# A minibinder at the loops of a bacterial Fe-S cluster protein

A tyrosine, offering both an aromatic face and a hydrogen-bonding hydroxyl, sat on a loop near the N terminus of the target, a bacterial Fe-S cluster protein. Three cysteines and an arginine shared the site, which an 80-residue helical minibinder covered. All structures and binding outcomes described here came from computation, and none was measured.

Target sequence: MDDLYRELIIERYKMPHHRGILEPHDISFEDENPLCGDRIRIDLRVAEDGTITEAAFSGHGCAISQAAADLLIESILGKPIEEVKALGRQDILDLLGFEELGPVRIKCALLPLKVLKAGVYGLRHHDSEILSEES

Starting binder: HYSEREIREFFEERKEKMEEAGFNLETEGYFKAAEVVAYRGRSRETAEQYEQIAYVFAEIFGFSDEDVERMKRRAEELMQ

Backbone model:
């Protein structure tokens, strides 16, 4: 069995720090994990210099996906949006305090990161399209 | 590999905290059932271990055997 119900997970599920919806936002993306039905939305505001100034998550799901979303958002606030690209599975495991997770549970833990990265890459695509039109 | 006693003790130790935190116990139970489906065709022994975990969890948190079977069927549909 795993440590899914460790104190950190219980505390963040019970009292999340960053649950909500940001309006207006610069980035917003939402996706679901089809294996467990979890659904996460992440909203960001990003300053002109690329710093993540505000972030929130919303949605529903298991304790792990909710705690992971909250911890992930807390870890990126005040940092350059480019740092999101370097985040991976090990970073999420480290935030949650897990050494490993099973094939279903890992997808719940990674859903917030998947959502965050998709939103960040989408912003880059939009910027790229704008630059191309000027040429 | 865990025995039934070890599984029961694990959840009994955590039951009160999980209930006080307001965990969605149906979602957590579904999660155990989904691991059974995920390990089918990968490891018969691991799938059987998770099946035992799913049924013990259900017993401790007040779900029926039929609830576990329904959860496994839903996981099968979602993993297609």
């Amino acid at each position: 069995m795993d440590d899914l119900y460790r104190e950190l997970i219980i505390e963040r599920y019970k009292m999340p720090h960053h649950r909500g919806i940001l309006e207006p936002h610069d980035i917003s993306f939402e996706d679901e994990n089809p294996l467990c039905g979890d659904r996460i939305r992440i909203d960001l505001r990003v300053a002109e210099d690329g710093t993540i100034t505000e972030a929130a998550f919303s949605g529903h799901g298991c304790a792990i996906s909710q705690a992971a979303a909250d911890l992930l958002i807390e870890s990126i606030l005040g940092k350059p949006i480019e740092e999101v690209k370097a985040l991976g599975r090990q970073d999420i495991l480290d935030l949650l305090g897990f050494e490993e997770l099973g094939p279903v549970r890992i997808k719940c833990a990674l859903l917030p990161l998947k959502v965050l990265k998709a939103g960040v890459y989408g912003l880059r695509h939009h910027d790229s399209e704008i630059l191309s039109e000027e040429s | 590999h865990y025995s039934e006693r070890e599984i029961r003790e694990f959840f009994e130790e955590r039951k009160e905290k999980m209930e006080e935190a307001g965990f969605n116990l149906e979602t957590e139970g579904y999660f155990k059932a989904a691991e059974v489906v995920a390990y089918r065709g990968r490891s018969r022994e691991t799938a059987e271990q998770y099946e035992q975990i799913a049924y013990v969890f259900a017993e401790i948190f007040g779900f029926s055997d039929e609830d576990v079977e329904r959860m496994k069927r839903r996981a099968e549909e979602l993993m297609q």

Each mutant was made from, and compared with, the parent sequence, meaning the best binder up to that point.

## 1. Glu28Arg

Incorporating Glu28Arg was predicted to reduce affinity. On binder helix 2, Glu28 had rested against target Tyr5 and hydrogen-bonded to both it and the backbone of target Ala63. The mutant could not be placed reliably, perhaps because a positive charge was unwelcome near target Arg105.

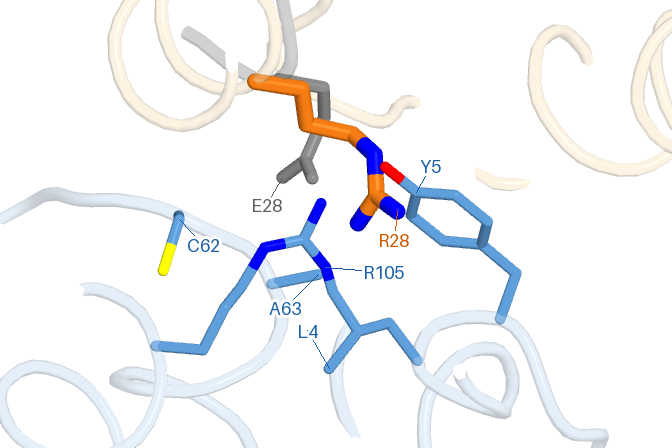
Glu28Arg overlaid on the parent's pose, with the old side chain gray, the new one orange, and target residues including Tyr5, Ala63 and Arg105 blue. Throughout, dashed lines are the polar contacts of just the one model drawn; a bond that most other predictions lack is treated as absent in the text.

## 2. Glu20Asn/Thr27Gln

With Glu20Asn/Thr27Gln in place, the binder far outperformed the parent sequence in predicted binding. Position 20, on helix 1, only grazed target Lys14 before and after. On helix 2, Gln27 kept threonine's contact with target Cys62, and its longer side chain hydrogen-bonded to target Asp38. Elsewhere, binder Arg14 gained a salt bridge to target Asp3, while binder Glu28 and Glu35 lost hydrogen bonds to the target backbone. Neither edit was tested alone, and both were carried forward.

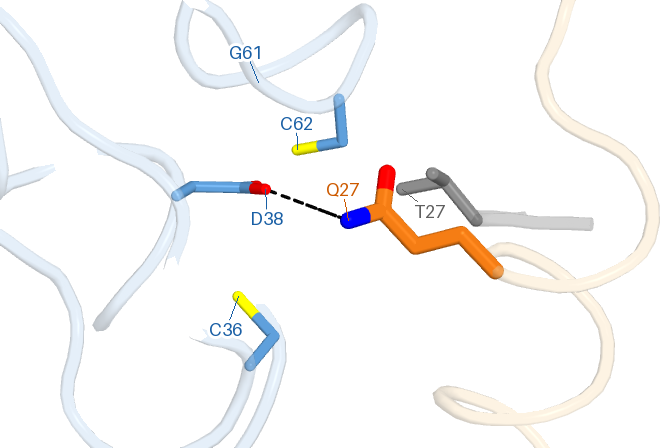
Thr27Gln beside target Cys36, Asp38, Gly61 and Cys62.

## 3. Gln27Tyr

Gln27Tyr was a predicted loser for binding the target. Tyrosine retained the contacts with target Asp38 and Cys62, lay against Cys36 and Gly61, and hydrogen-bonded to the Cys36 backbone. Binder Ala21 and Tyr30, however, lost their packing with target Lys14 and Leu35, respectively, suggesting that the ring fitted at a cost elsewhere.

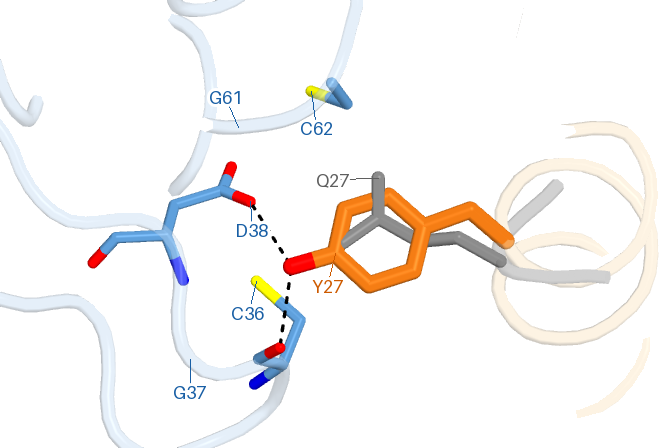
Gln27Tyr with target Cys36, Asp38, Gly61 and Cys62.

## 4. Ile7Met/Gly22Tyr

Introducing Ile7Met/Gly22Tyr sharply lowered predicted affinity. Ile7, on helix 1, had only brushed target Met1, while the backbone of loop residue Gly22 had hydrogen-bonded to target Tyr13. No dependable binding geometry emerged. The loop may have needed glycine's conformational freedom, but the two edits were not separated.

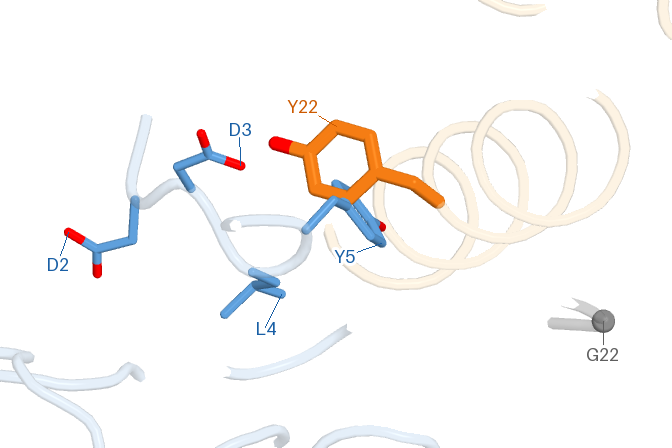
Gly22Tyr superimposed on the parent's pose, with target Asp2, Asp3, Leu4 and Tyr5.

## 5. Glu35Phe/Phe57Leu

With Glu35Phe/Phe57Leu, modelled binding fell far below that of the parent sequence. Glu35, on helix 2, had leaned on target Val104, and Phe57, on helix 3, had scarcely reached target Tyr5. The mutant's placement was uncertain. Either the lost carboxylate or altered packing within the binder could have been responsible.

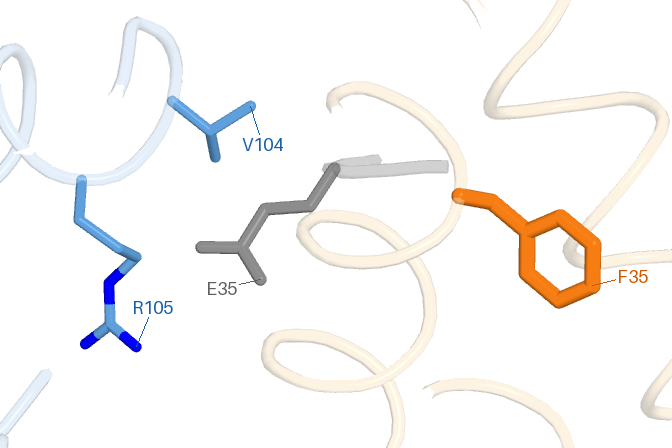
Glu35Phe laid onto the parent's pose beside target Val104 and Arg105.

## 6. Phe11Val

Phe11Val counted as a heavy loss for predicted binding. The helix 1 phenylalanine had made only glancing contact with target Tyr5, too little to explain why the mutant lacked a convincing pose. Its ring may have supported the binder's own fold, which the smaller, β-branched valine would do poorly.

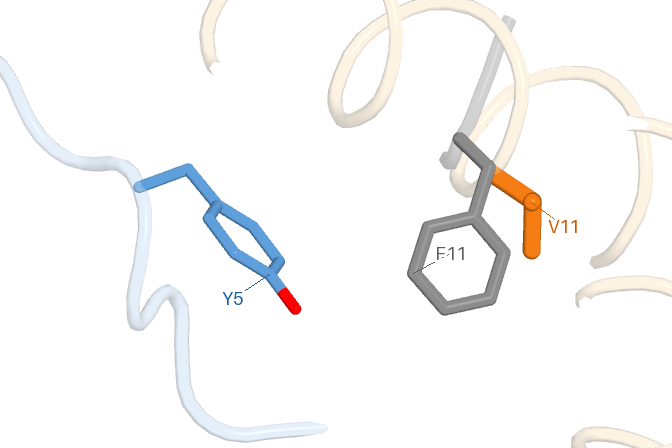
Phe11Val overlaid on the parent's pose near target Tyr5.

## 7. Thr46Arg

Incorporating Thr46Arg was predicted to boost affinity. Thr46, on helix 3, had made no consistent target contact, whereas the long, cationic arginine formed a salt bridge with target Glu100, plausibly extending the interface. Binder Glu28 also regained its packing against target Tyr5, and binder Glu35 engaged target Gly102 and the Val104 backbone. The edit joined the parent sequence.

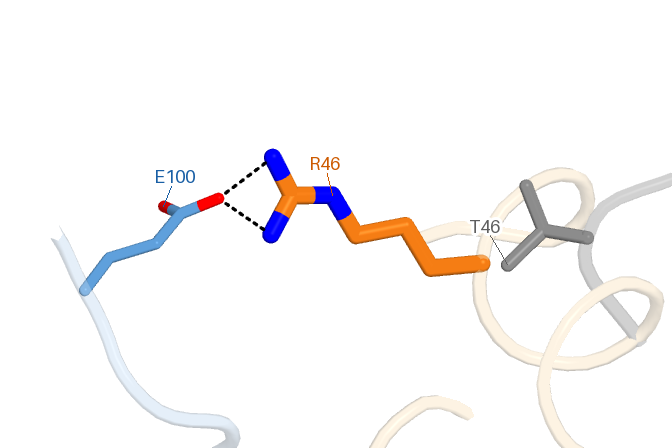
Thr46Arg with target Glu100.

## 8. Glu28Met

With Glu28Met in place, the binder was expected to underperform the parent sequence by a wide margin. Glu28 had by now paired its hydrogen bond and packing at target Tyr5 with a salt bridge to target Arg105. Methionine could replace neither polar interaction, which may explain why no reliable complex was obtained.

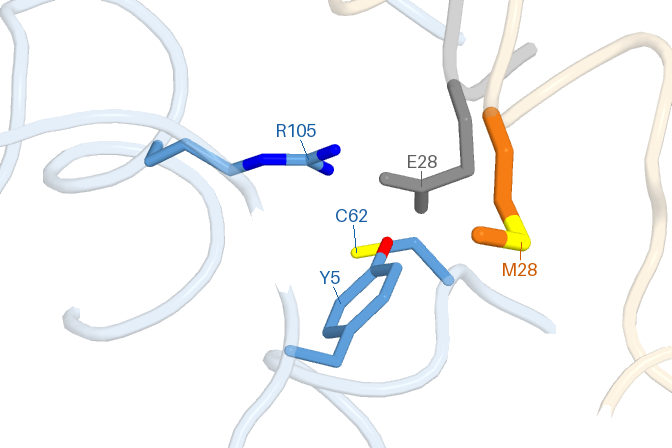
Glu28Met among target Tyr5, Cys62 and Arg105.

## 9. Phe31Leu

Phe31Leu was a predicted winner for binding the target. At this helix 2 position, leucine gave up target Val104 but kept Cys36, Cys62, Arg105 and Cys108. Binder Gln27 gained hydrogen bonds to the backbones of target Cys36 and Cys62, so the smaller hydrophobe may have let the helix settle against those loops. The edit was retained.

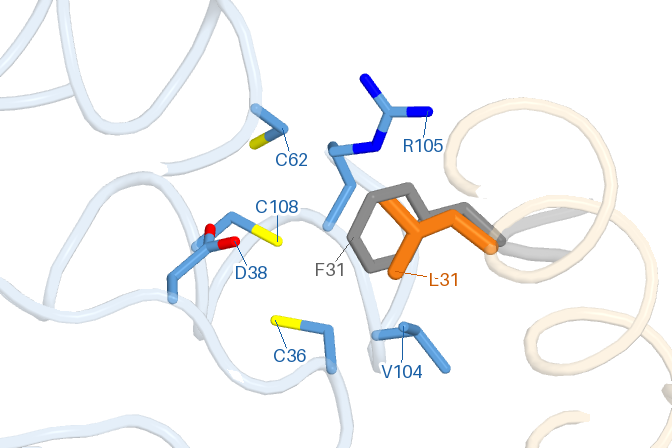
Phe31Leu with target Cys36, Cys62, Val104, Arg105 and Cys108.

## 10. Glu28Phe

Introducing Glu28Phe greatly reduced computed affinity and left the binding mode unresolved. Like methionine, phenylalanine could not reproduce glutamate's hydrogen bond to target Tyr5 or its salt bridge to target Arg105. An aromatic surface was apparently no substitute.

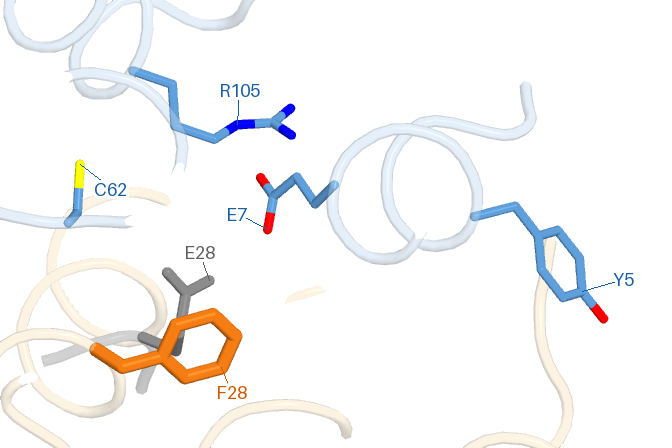
Glu28Phe beside target Tyr5, Glu7, Cys62 and Arg105.

## 11. Arg42Met

Carrying Arg42Met, the binder trailed the parent sequence in predicted binding. Both side chains at this loop position lay against target Pro103. Elsewhere, binder Lys32 gained packing with target Tyr5, and binder Arg14 lost packing with target Asp3. These shifts did not clearly account for the decline.

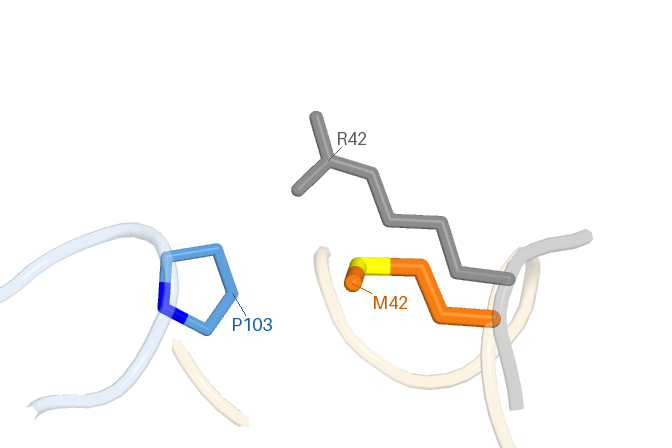
Arg42Met next to target Pro103.

## 12. Glu35Arg

Glu35Arg was a major setback for predicted binding. Glu35 had nestled against target Gly102 and Val104 and hydrogen-bonded to the backbones of Val104 and Arg105. A carboxylate can accept hydrogen bonds from backbone amides, whereas arginine is a donor, a likely reason that the mutant had no well-defined pose.

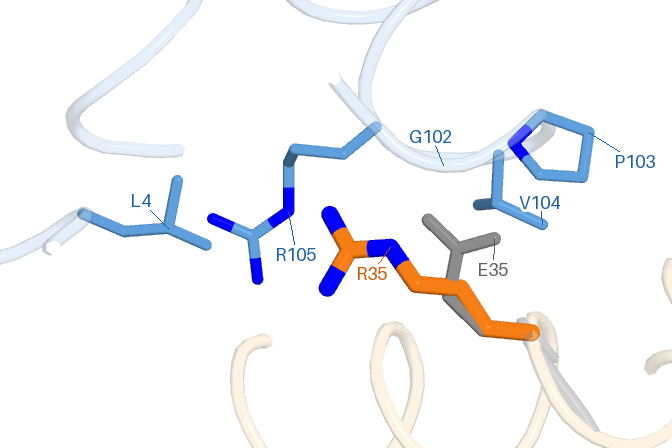
Glu35Arg superimposed on the parent's pose, with target Gly102, Pro103, Val104 and Arg105.

## 13. Met18Trp/Gln27Ile

Incorporating Met18Trp/Gln27Ile was predicted to weaken binding severely. On helix 1, Trp18 kept methionine's contact with target Tyr5 and added Ile10. Binder Ile27 touched target Gly61 and Cys62 but forfeited glutamine's hydrogen bonds to Cys36, Asp38 and Cys62. That loss was a plausible cause, although tryptophan's bulk could not be excluded.

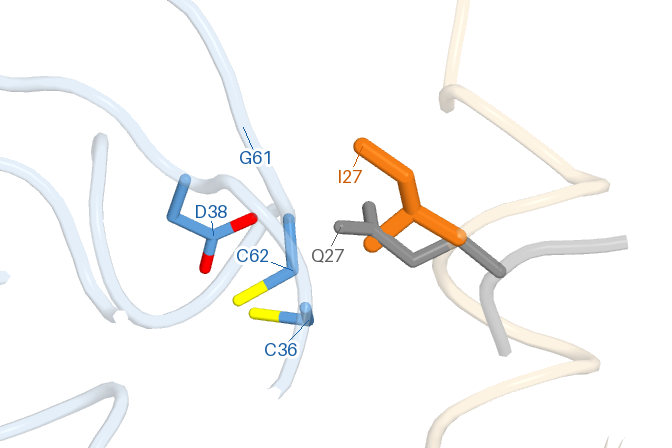
Gln27Ile among target Cys36, Asp38, Gly61 and Cys62.

## 14. Glu28Arg

With Glu28Arg placed in the updated parent sequence, modelled binding fell far behind, and again no trustworthy pose resulted. The predicted penalty exceeded that in the first mutant, possibly because reversing the charge now also removed a salt bridge to target Arg105.

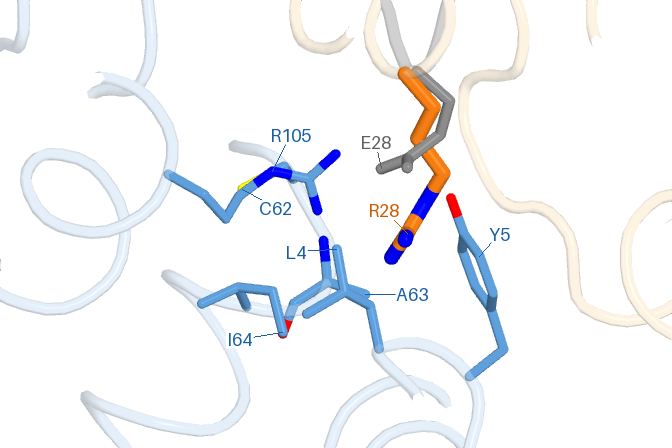
Glu28Arg laid onto the parent's pose near target Tyr5, Cys62, Ala63 and Arg105.

## 15. Lys32Tyr

Lys32Tyr was about neutral for predicted binding. On helix 2, lysine had hydrogen-bonded to target Tyr5 while sitting near the like charge of target Arg105. Tyrosine instead rested on target Leu4 and Tyr5. New packing and relief of repulsion may have offset the lost bond. The parent sequence kept lysine.

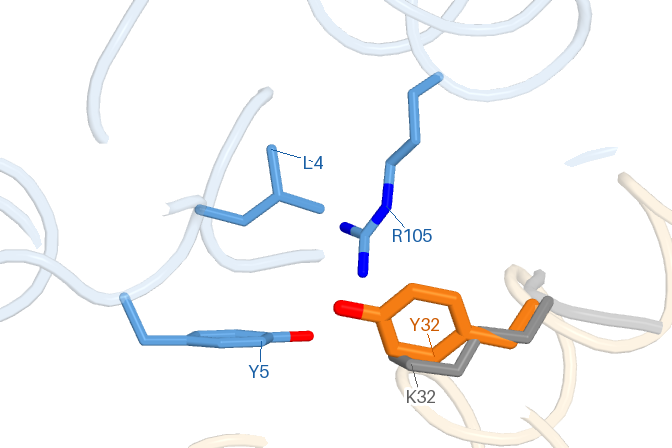
Lys32Tyr with target Leu4, Tyr5 and Arg105.

## 16. Leu31Asn/Glu35Asp

Introducing Leu31Asn/Glu35Asp cut predicted affinity steeply. Both new side chains engaged target Arg105, Asn31 through a hydrogen bond and Asp35 through a salt bridge. Gone, however, were leucine's packing against the target cysteines and glutamate's hydrogen bonds to the target backbone. The new polar contacts seemed poor compensation, though each edit's share remained unknown.

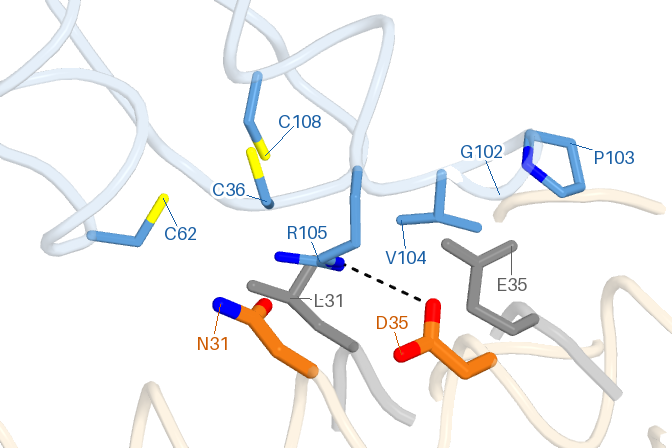
Leu31Asn/Glu35Asp with target Cys36, Cys62, Val104, Arg105 and Cys108.

## What the target favored

The best design of the series carried Glu20Asn/Thr27Gln/Phe31Leu/Thr46Arg and ranked far above the start in predicted binding, with a confidently modelled interface.

Final binder: HYSEREIREFFEERKEKMENAGFNLEQEGYLKAAEVVAYRGRSRERAEQYEQIAYVFAEIFGFSDEDVERMKRRAEELMQ

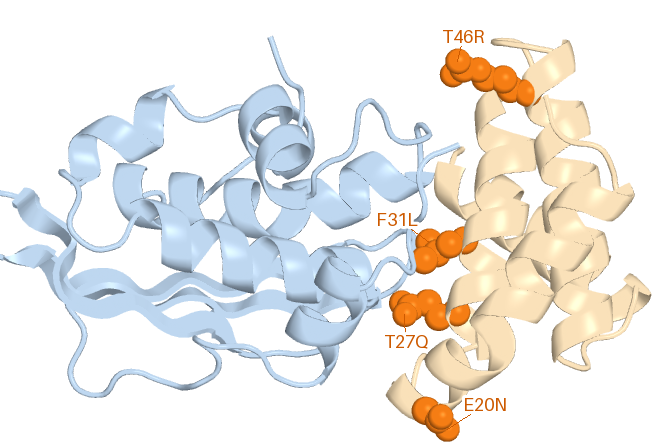
The final complex, with the target pale blue, the binder pale orange, and side chains that differ from the start as orange spheres.

Binder helix 2 carried much of the interface. There the predictions favored glutamine at 27, bonding to target Asp38 and the cysteine loops; glutamate at 28, bridging target Tyr5 and Arg105; leucine over phenylalanine at 31, against the cysteines; and glutamate at 35, reaching the backbone of target Val104 and Arg105. Position 32 accepted lysine or tyrosine.

Beyond that helix, binder Phe10, Met18 and Phe23 gave target Tyr5 a hydrophobic setting, and the predictions favored keeping Phe11 and Arg42 and placing arginine at 46, opposite target Glu100. They disfavored arginine at 28 or 35, hydrophobes at 28 and tyrosine at 27. Paired edits also cautioned, less conclusively, against replacing Gly22, making 27 nonpolar, making 31 polar or shortening 35.